# Side chain by side chain: a nanobody against an ArsR family regulator

A phenylalanine at the end of a helix is the only aromatic residue in this binding site. It sits just ahead of a tail rich in lysine and arginine, on an ArsR family transcriptional regulator from Pseudobdellovibrionaceae. The binder designed against it was a nanobody of 125 residues.

Target sequence: MLAELVGSKTTEKCLIYLAGQGEAYPLEISKTFGISNTQVIRTLNKLEQADILVGQEVGRLRMYSLNSRWILAKELKAMLDKVLMMMPLEEQEKYFMKRKRPRKKNKVI

Starting nanobody: QVQLVESGGGSVQAGGSLRLSCAASGYRLFFMISGWFRQAPGKEREGVAALIAGRGETYYADSVKGRFTVSLDNAKNTVYLQMNSLKPEDTALYYCAAREKWPGFDFTPENVDYWGQGTQVTVSA

Predicted structure:
Amino acid sequence: MLAELVGSKTTEKCLIYLAGQGEAYPLEISKTFGISNTQVIRTLNKLEQADILVGQEVGRLRMYSLNSRWILAKELKAMLDKVLMMMPLEEQEKYFMKRKRPRKKNKVI
Amino acid sequence: QVQLVESGGGSVQAGGSLRLSCAASGYRLFFMISGWFRQAPGKEREGVAALIAGRGETYYADSVKGRFTVSLDNAKNTVYLQMNSLKPEDTALYYCAAREKWPGFDFTPENVDYWGQGTQVTVSA
Repeated sequence: MLAELVGSKTTEKCLIYLAGQGEAYPLEISKTFGISNTQVIRTLNKLEQADILVGQEVGRLRMYSLNSRWILAKELKAMLDKVLMMMPLEEQEKYFMKRKRPRKKNKVI
Repeated sequence: QVQLVESGGGSVQAGGSLRLSCAASGYRLFFMISGWFRQAPGKEREGVAALIAGRGETYYADSVKGRFTVSLDNAKNTVYLQMNSLKPEDTALYYCAAREKWPGFDFTPENVDYWGQGTQVTVSA
């Protein structure tokens, strides 16, 4: 359903994962959905070039998130949130409760 | 649309324990940053604990580390604050809070999207 609207299943998965996790490295999306890392990186780069995502260098890796300054950012997030809300509980946990991610600190509180 | 309802506050002697609960409706806490703030009379509201559920990350104010534990029951859409070894300095109005994981992850009063009404915790010497 969303794949037809956004033009690909890979694009759908990237957007949904970023909405559900807030940010991600390409490999996280690749492993979660079984999509090649090359395909994921290409998709994220296209979305970044369209200003829909922002990327940030974190060490040797590029971390992506939805761009809050994109003109349709809130509308996109609202649509993705509806999709996440409709997801069955077991599917939510399958895709989004994979493991504890080590975040070294304390920028949260 | 999102509503947060706290419960579990009350009075306890120093050294005691309390568990606060916050039930959410309107969205899944699993996709949010959620946790607890507190405010003592004459003081500013301060962060106590935060949970980024889908990422398995928890954060605590230095003053409560080792004594307080935040957790989520995803099936009940409820976040908890287990408070052990309570001190009189912990006396405050405790607020459940939640925000979307976007943009950023800062859990400050300015970035909170939804607040509960607060539940009083009083710790007597």

All structures and effects described here came from computation, and none was measured in an experiment. Residues are numbered sequentially along each chain, without an antibody numbering scheme.

In the starting model, the nanobody's CDR1 lay against the target's Phe96 and the helical surface nearby. CDR2 and CDR3 reached the region around target Gln21 and the tail, which ends in Val108 and Ile109. Each mutant was compared with the parent sequence, meaning the best design up to that point.

## R28L

Arg28, in the binder's CDR1, rested against the target's Met85. Replacing it with leucine decreased the predicted affinity. Leucine still touched Met85, but the hydrogen bond from binder Asn74 to target Glu93 disappeared. A shorter, uncharged side chain may have let the loop settle differently.

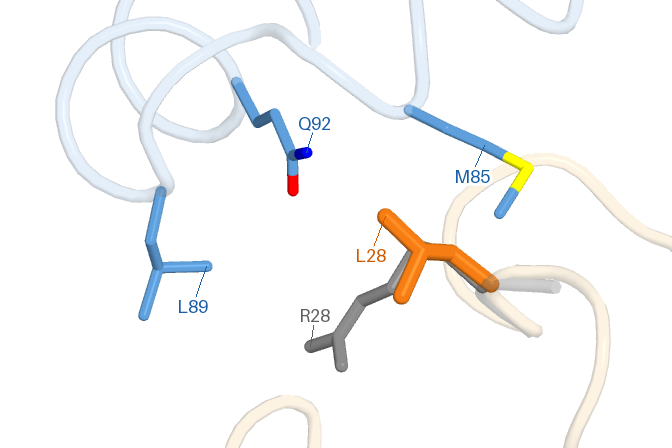
R28L beside target Met85, Leu89 and Gln92, with the old side chain in gray, the new one in orange and target residues in blue. In every panel, a dashed line is a polar contact in that particular model; only those that persist from model to model count as bonds in the text.

## F107Y

Phe107 in CDR3 leaned on the target's Val108, and their backbones shared a hydrogen bond. A tyrosine here was predicted to be neutral. Both interactions survived, and the added hydroxyl found no partner on the target, so the two rings probably did the same job.

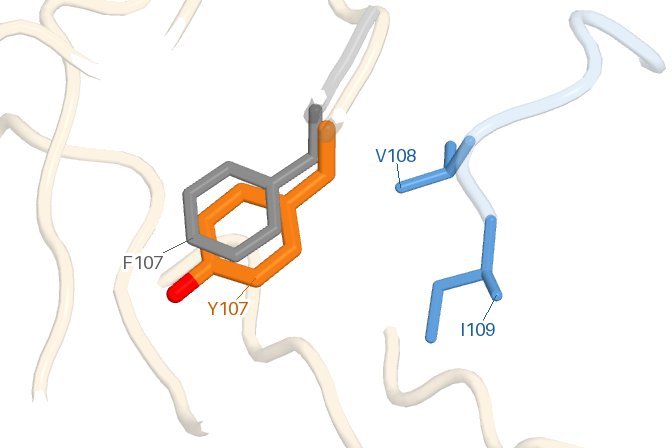
F107Y with target Val108 and Ile109.

## F30L

Phe30 in CDR1 was nestled against the target's Gln92, Phe96 and Met97. With leucine in its place, the predicted affinity increased, and this mutant became the parent sequence.

Leucine touched the same three residues, and the gains appeared elsewhere. The backbone of binder Gly54 formed a hydrogen bond to target Gln21, binder Arg55 bonded to that glutamine's backbone, and framework Asn74 met target Met97. The smaller hydrophobic side chain may have let the neighboring loops sit closer.

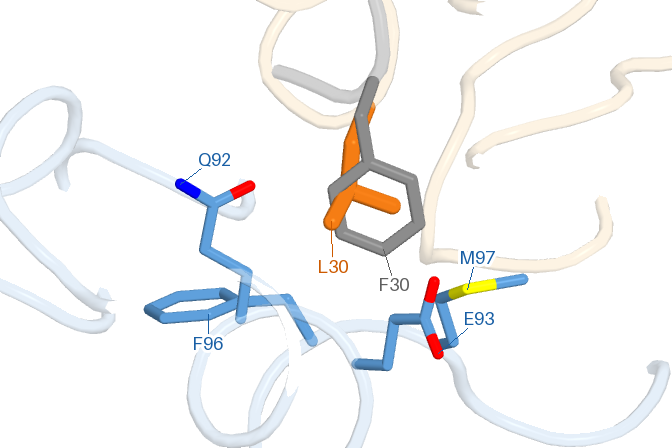
F30L with target Gln92, Glu93, Phe96 and Met97.

## F105Y and D106R

This mutant altered two CDR3 neighbors: Phe105, which covered the target's Gly22 and Glu23, and Asp106, which only grazed target Val108. The pair was predicted to be deleterious.

Tyr105 shifted to the target's Arg103, Asn106 and Val108, hydrogen bonding to the asparagine, while Arg106 bonded to the backbone of target Lys107. Binder Arg55 lost its bond to the target's Glu23 backbone and ended up near target Arg103. Extra positive charge beside a basic tail was a plausible cost, although this mutant could not separate the two replacements.

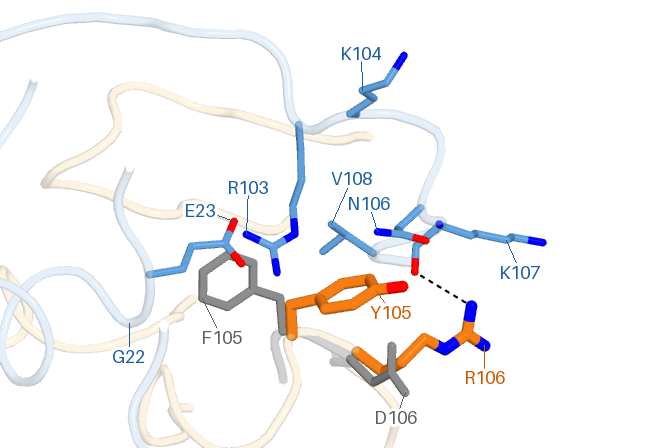
F105Y and D106R with target residues including Glu23, Arg103, Asn106 and Lys107.

## F105Y

Here the binder's Phe105, lying over target Gly22 and Glu23, was the only residue changed. The tyrosine was predicted to be tolerated, and the parent sequence stayed as it was.

Tyr105 hydrogen bonded to the target's Gln21 backbone and touched its Glu23 and Lys105. Binder Arg55 gave up its own bond to that backbone and switched its salt bridge from target Glu23 to Glu28. These exchanges seemed to cancel, which pointed to D106R, alone or in combination, as the liability in the previous mutant.

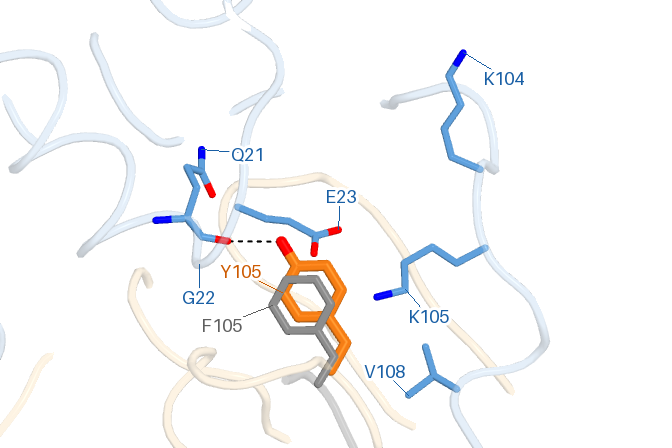
F105Y with target residues including Gln21, Gly22, Glu23 and Lys105.

## E57I

In the parent sequence, Glu57 of CDR2 just brushed the target's Arg101 and Lys104. Isoleucine left the predicted affinity about the same. It made no lasting contact with the target. Binder Gly54 and Arg55 lost their bonds to target Gln21, and Arg55 again traded Glu23 for Glu28. The glutamate had apparently contributed little in this pose.

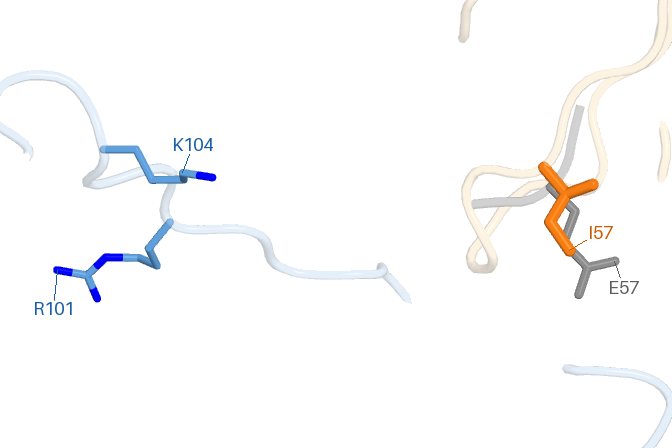
E57I with target Arg101 and Lys104.

## G54M

Gly54 in CDR2 used its backbone to hydrogen bond with the target's Gln21 and with the backbone of target Lys98. Methionine was predicted to be severely damaging. The mutant could not be placed reliably on the target, so its contacts were unknown. Glycine permits close backbone approaches and unusual turns, and a long side chain may have prevented either.

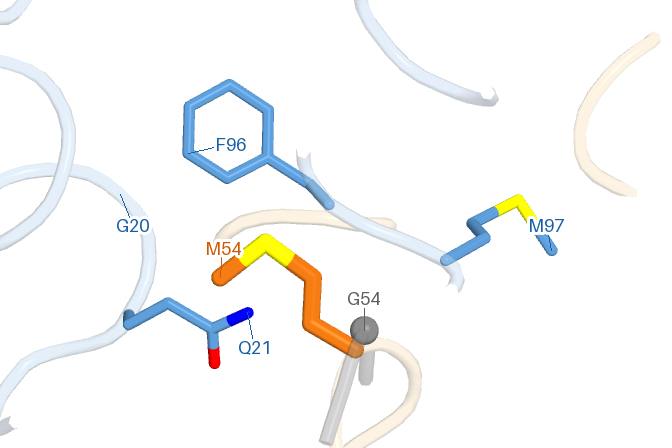
G54M with target Gly20, Gln21, Phe96 and Met97.

## F107N

Binder Phe107, which held target Val108 through both ring and backbone, was next changed to asparagine. The predicted affinity fell. Asn107 touched target Ile109 but lost both interactions with Val108, and binder Tyr59 slid from that valine to target Lys107. Since tyrosine had been tolerated, a large ring probably helped hold the tail in line for backbone pairing.

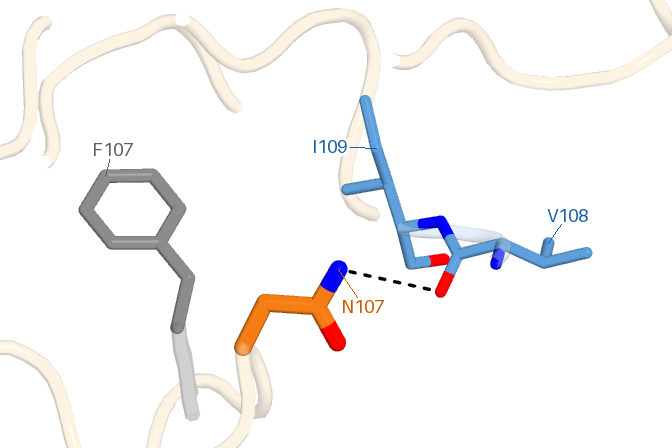
F107N with target Val108 and Ile109.

## A50I

Ala50 in CDR2 touched Ile109, the target's last residue. Enlarging it to isoleucine was predicted to be neutral. Ile50 kept that contact while binder Tyr59 lost its own with Ile109, so one hydrophobic contact may simply have displaced another.

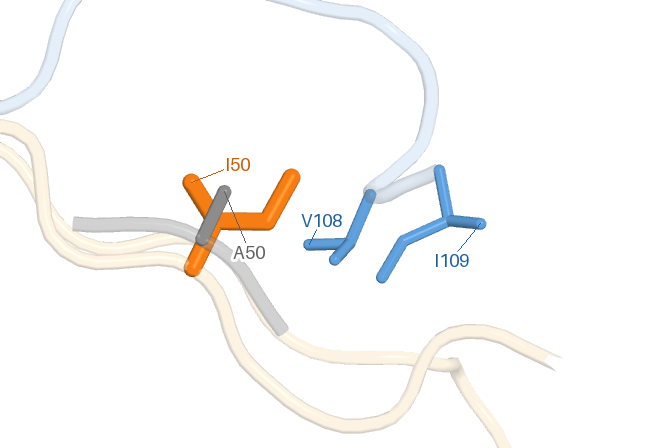
A50I with target Val108 and Ile109.

## Y59T

Tyr59 in CDR2 lay against the target's Val108 and Ile109. Threonine was predicted to be tolerated, with no clear gain. It reached both residues, and binder Ile52 joined in at Val108. Target Arg103 gained a salt bridge with binder Glu57 but also came near the like charge of binder Arg55. A ring seemed dispensable here.

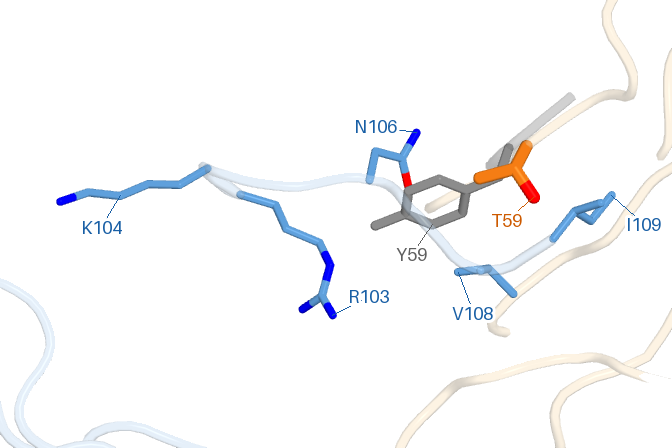
Y59T with target Arg103, Lys104, Asn106, Val108 and Ile109.

## F31G

Phe31 in CDR1 sat among the target's Gly20, Leu84, Gln92 and Phe96. Changing it to glycine sharply decreased the predicted affinity.

Gly31 hardly reached target Gly20 and Phe96, and the disturbance spread. Binder Leu30 lost target Gln92, Arg28 moved from target Met85 to Leu89, and Gly54 lost its bond to target Gln21. The ring had probably anchored CDR1 by filling a largely hydrophobic hollow, which glycine left empty.

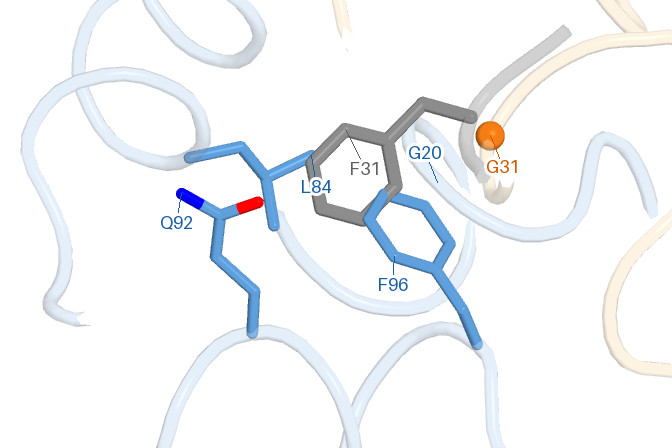
F31G with target Gly20, Leu84, Gln92 and Phe96.

## R99K and F105Y

This mutant combined two CDR3 replacements. Binder Arg99 had no lasting target contact, while Phe105 lay over target Gly22 and Glu23. Together they were predicted to be beneficial, and both entered the parent sequence.

Tyr105 bonded to the target's Gln21 backbone and rested on its Glu23 and Arg101. Binder Arg55 gained a salt bridge with target Glu28, though it and Gly54 lost their bonds to Gln21, and Ala50 lost target Ile109. Because F105Y alone had been neutral, the gain seemed to need Lys99, perhaps in concert with the tyrosine. The lysine had no lasting target contact either, leaving its role unexplained.

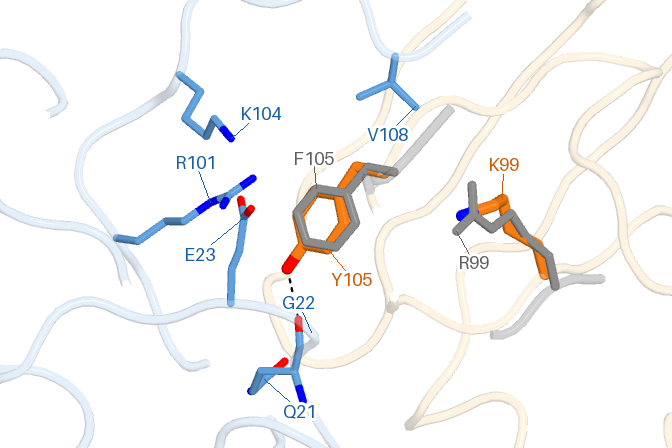
R99K and F105Y with target residues including Gln21, Glu23 and Arg101.

## L30Y and K101L

Binder Leu30 contacted the target's Gln92, Phe96 and Met97, while Lys101 in CDR3 lay along target Gln21 and hydrogen bonded to it and to the Gly20 backbone. Replacing them with tyrosine and leucine, respectively, was predicted to be strongly deleterious.

Tyr30 touched target Glu93 and Phe96 and bonded to the latter's backbone, but left Gln92 and Met97. Leu101 stayed on target Gln21 without either hydrogen bond. Both the return of a bulky ring and the loss of the lysine's amino group could have hurt, and their shares remained unknown.

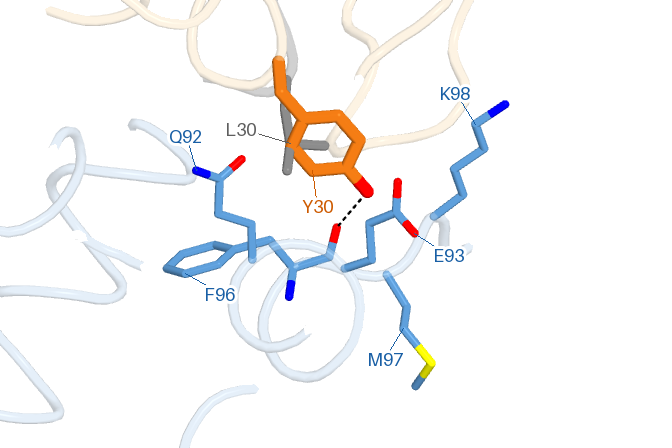
L30Y with target Gln92, Glu93, Phe96, Met97 and Lys98.

## R28L and L30Q

Two CDR1 residues changed together: Arg28, resting on target Met85, and Leu30, against target Gln92, Phe96 and Met97. The predicted affinity decreased.

Leu28 kept Met85, and binder Asn74 again lost its bond to target Glu93. Gln30 touched target Gln92 and bonded to the Phe96 backbone, but no longer packed against Phe96 or Met97. A polar side chain may have suited that patch poorly, but R28L had been deleterious alone and could account for the decline.

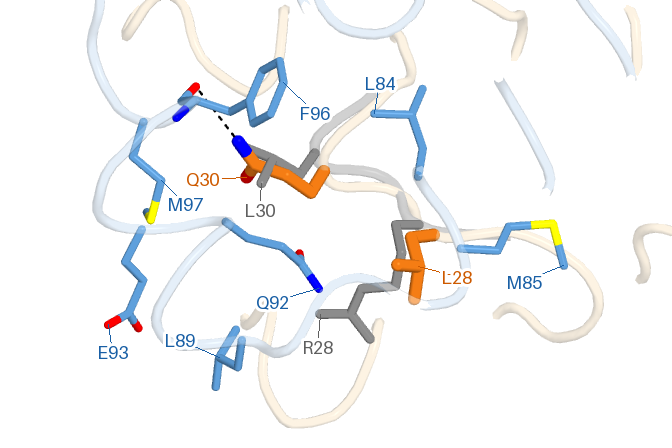
R28L and L30Q with target residues including Met85, Gln92, Phe96 and Met97.

## T108R

Thr108 in CDR3 had no persistent contact with the target. Arginine was predicted to be neutral. It made no such contact either, so its charge probably stayed too far from the interface to matter.

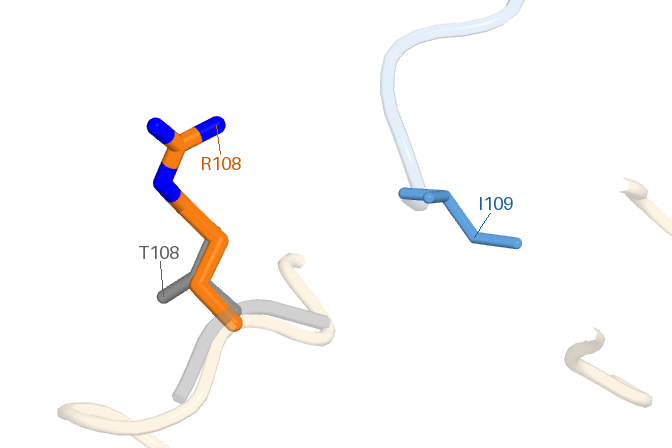
T108R with target Ile109.

## D106F

Binder Asp106 skimmed the target's Lys107 and Val108. A phenylalanine at this position was predicted to be damaging. It touched the same residues just as lightly, so the contacts offered no explanation. Both mutants that removed this aspartate fared worse, suggesting that it helped shape CDR3 or complemented the tail's positive charge.

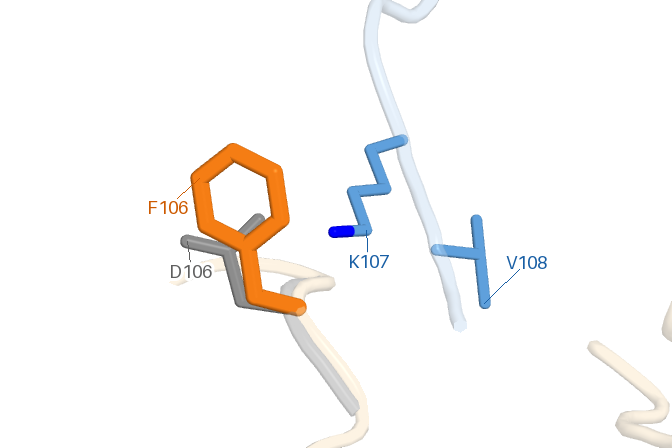
D106F with target Lys107 and Val108.

## E100P

Glu100 in CDR3 formed a salt bridge with the target's Lys77 but also sat near the negative charge of target Asp81. Proline was predicted to be advantageous, and the replacement was kept.

Pro100 made only glancing contact with Lys77. Relief from repulsion by Asp81 may have outweighed the lost salt bridge. Proline could also have stiffened the loop just before binder Lys101 and Trp102, both of which engaged the target.

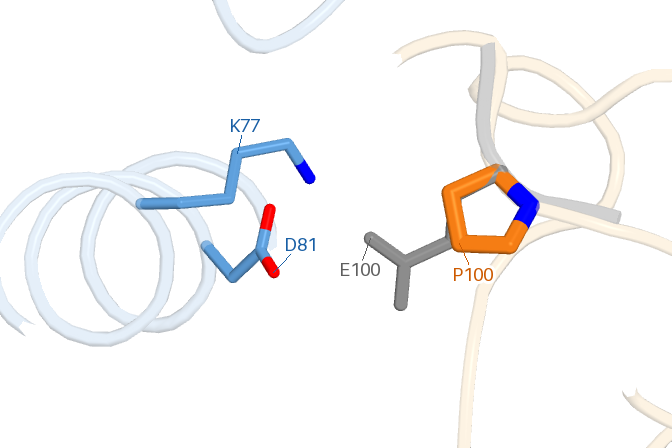
E100P with target Lys77 and Asp81.

## What the predictions favored at this site

The best design carried F30L, R99K, E100P and F105Y. Its predicted affinity was far higher than that of the starting nanobody, and its interface was modelled with confidence.

Final nanobody: QVQLVESGGGSVQAGGSLRLSCAASGYRLLFMISGWFRQAPGKEREGVAALIAGRGETYYADSVKGRFTVSLDNAKNTVYLQMNSLKPEDTALYYCAAKPKWPGYDFTPENVDYWGQGTQVTVSA

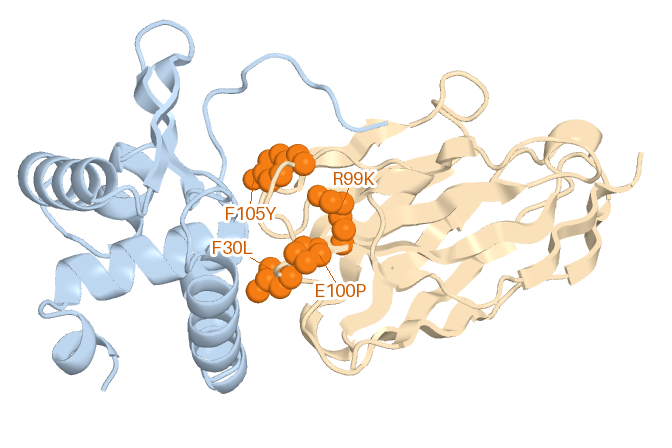
The final complex, with the target in pale blue, the binder in pale orange and side chains that differ from the start as orange spheres.

Around the target's Phe96, the predictions favored a binder with an aromatic anchor at position 31 and a leucine at 30. Arginine was preferred to leucine at 28, over target Met85. Near target Gln21, they favored glycine at 54, whose backbone ended up paired with target Lys98 and Arg99. Binder Lys101 supplied hydrogen bonds to target Gly20 and Gln21, although it was never changed alone.

In CDR3, the favored residues were proline at 100, aspartate at 106, an aromatic ring at 107 against target Val108, and Lys99 together with Tyr105. Binder Tyr27, Arg55 and Trp102 also carried the modelled interface, at target Asp81, Glu28 and the surface around Leu66 respectively, but were never replaced. Binder positions 50, 57, 59 and 108 each accepted the one alternative tried.

The predictions argued against emptying the hollow beside target Phe96, adding bulk at binder position 54, putting a small polar residue at 107, or giving up the aspartate at 106. They also suggested avoiding an acidic side chain close to target Asp81, even one that could form a salt bridge with the neighboring Lys77.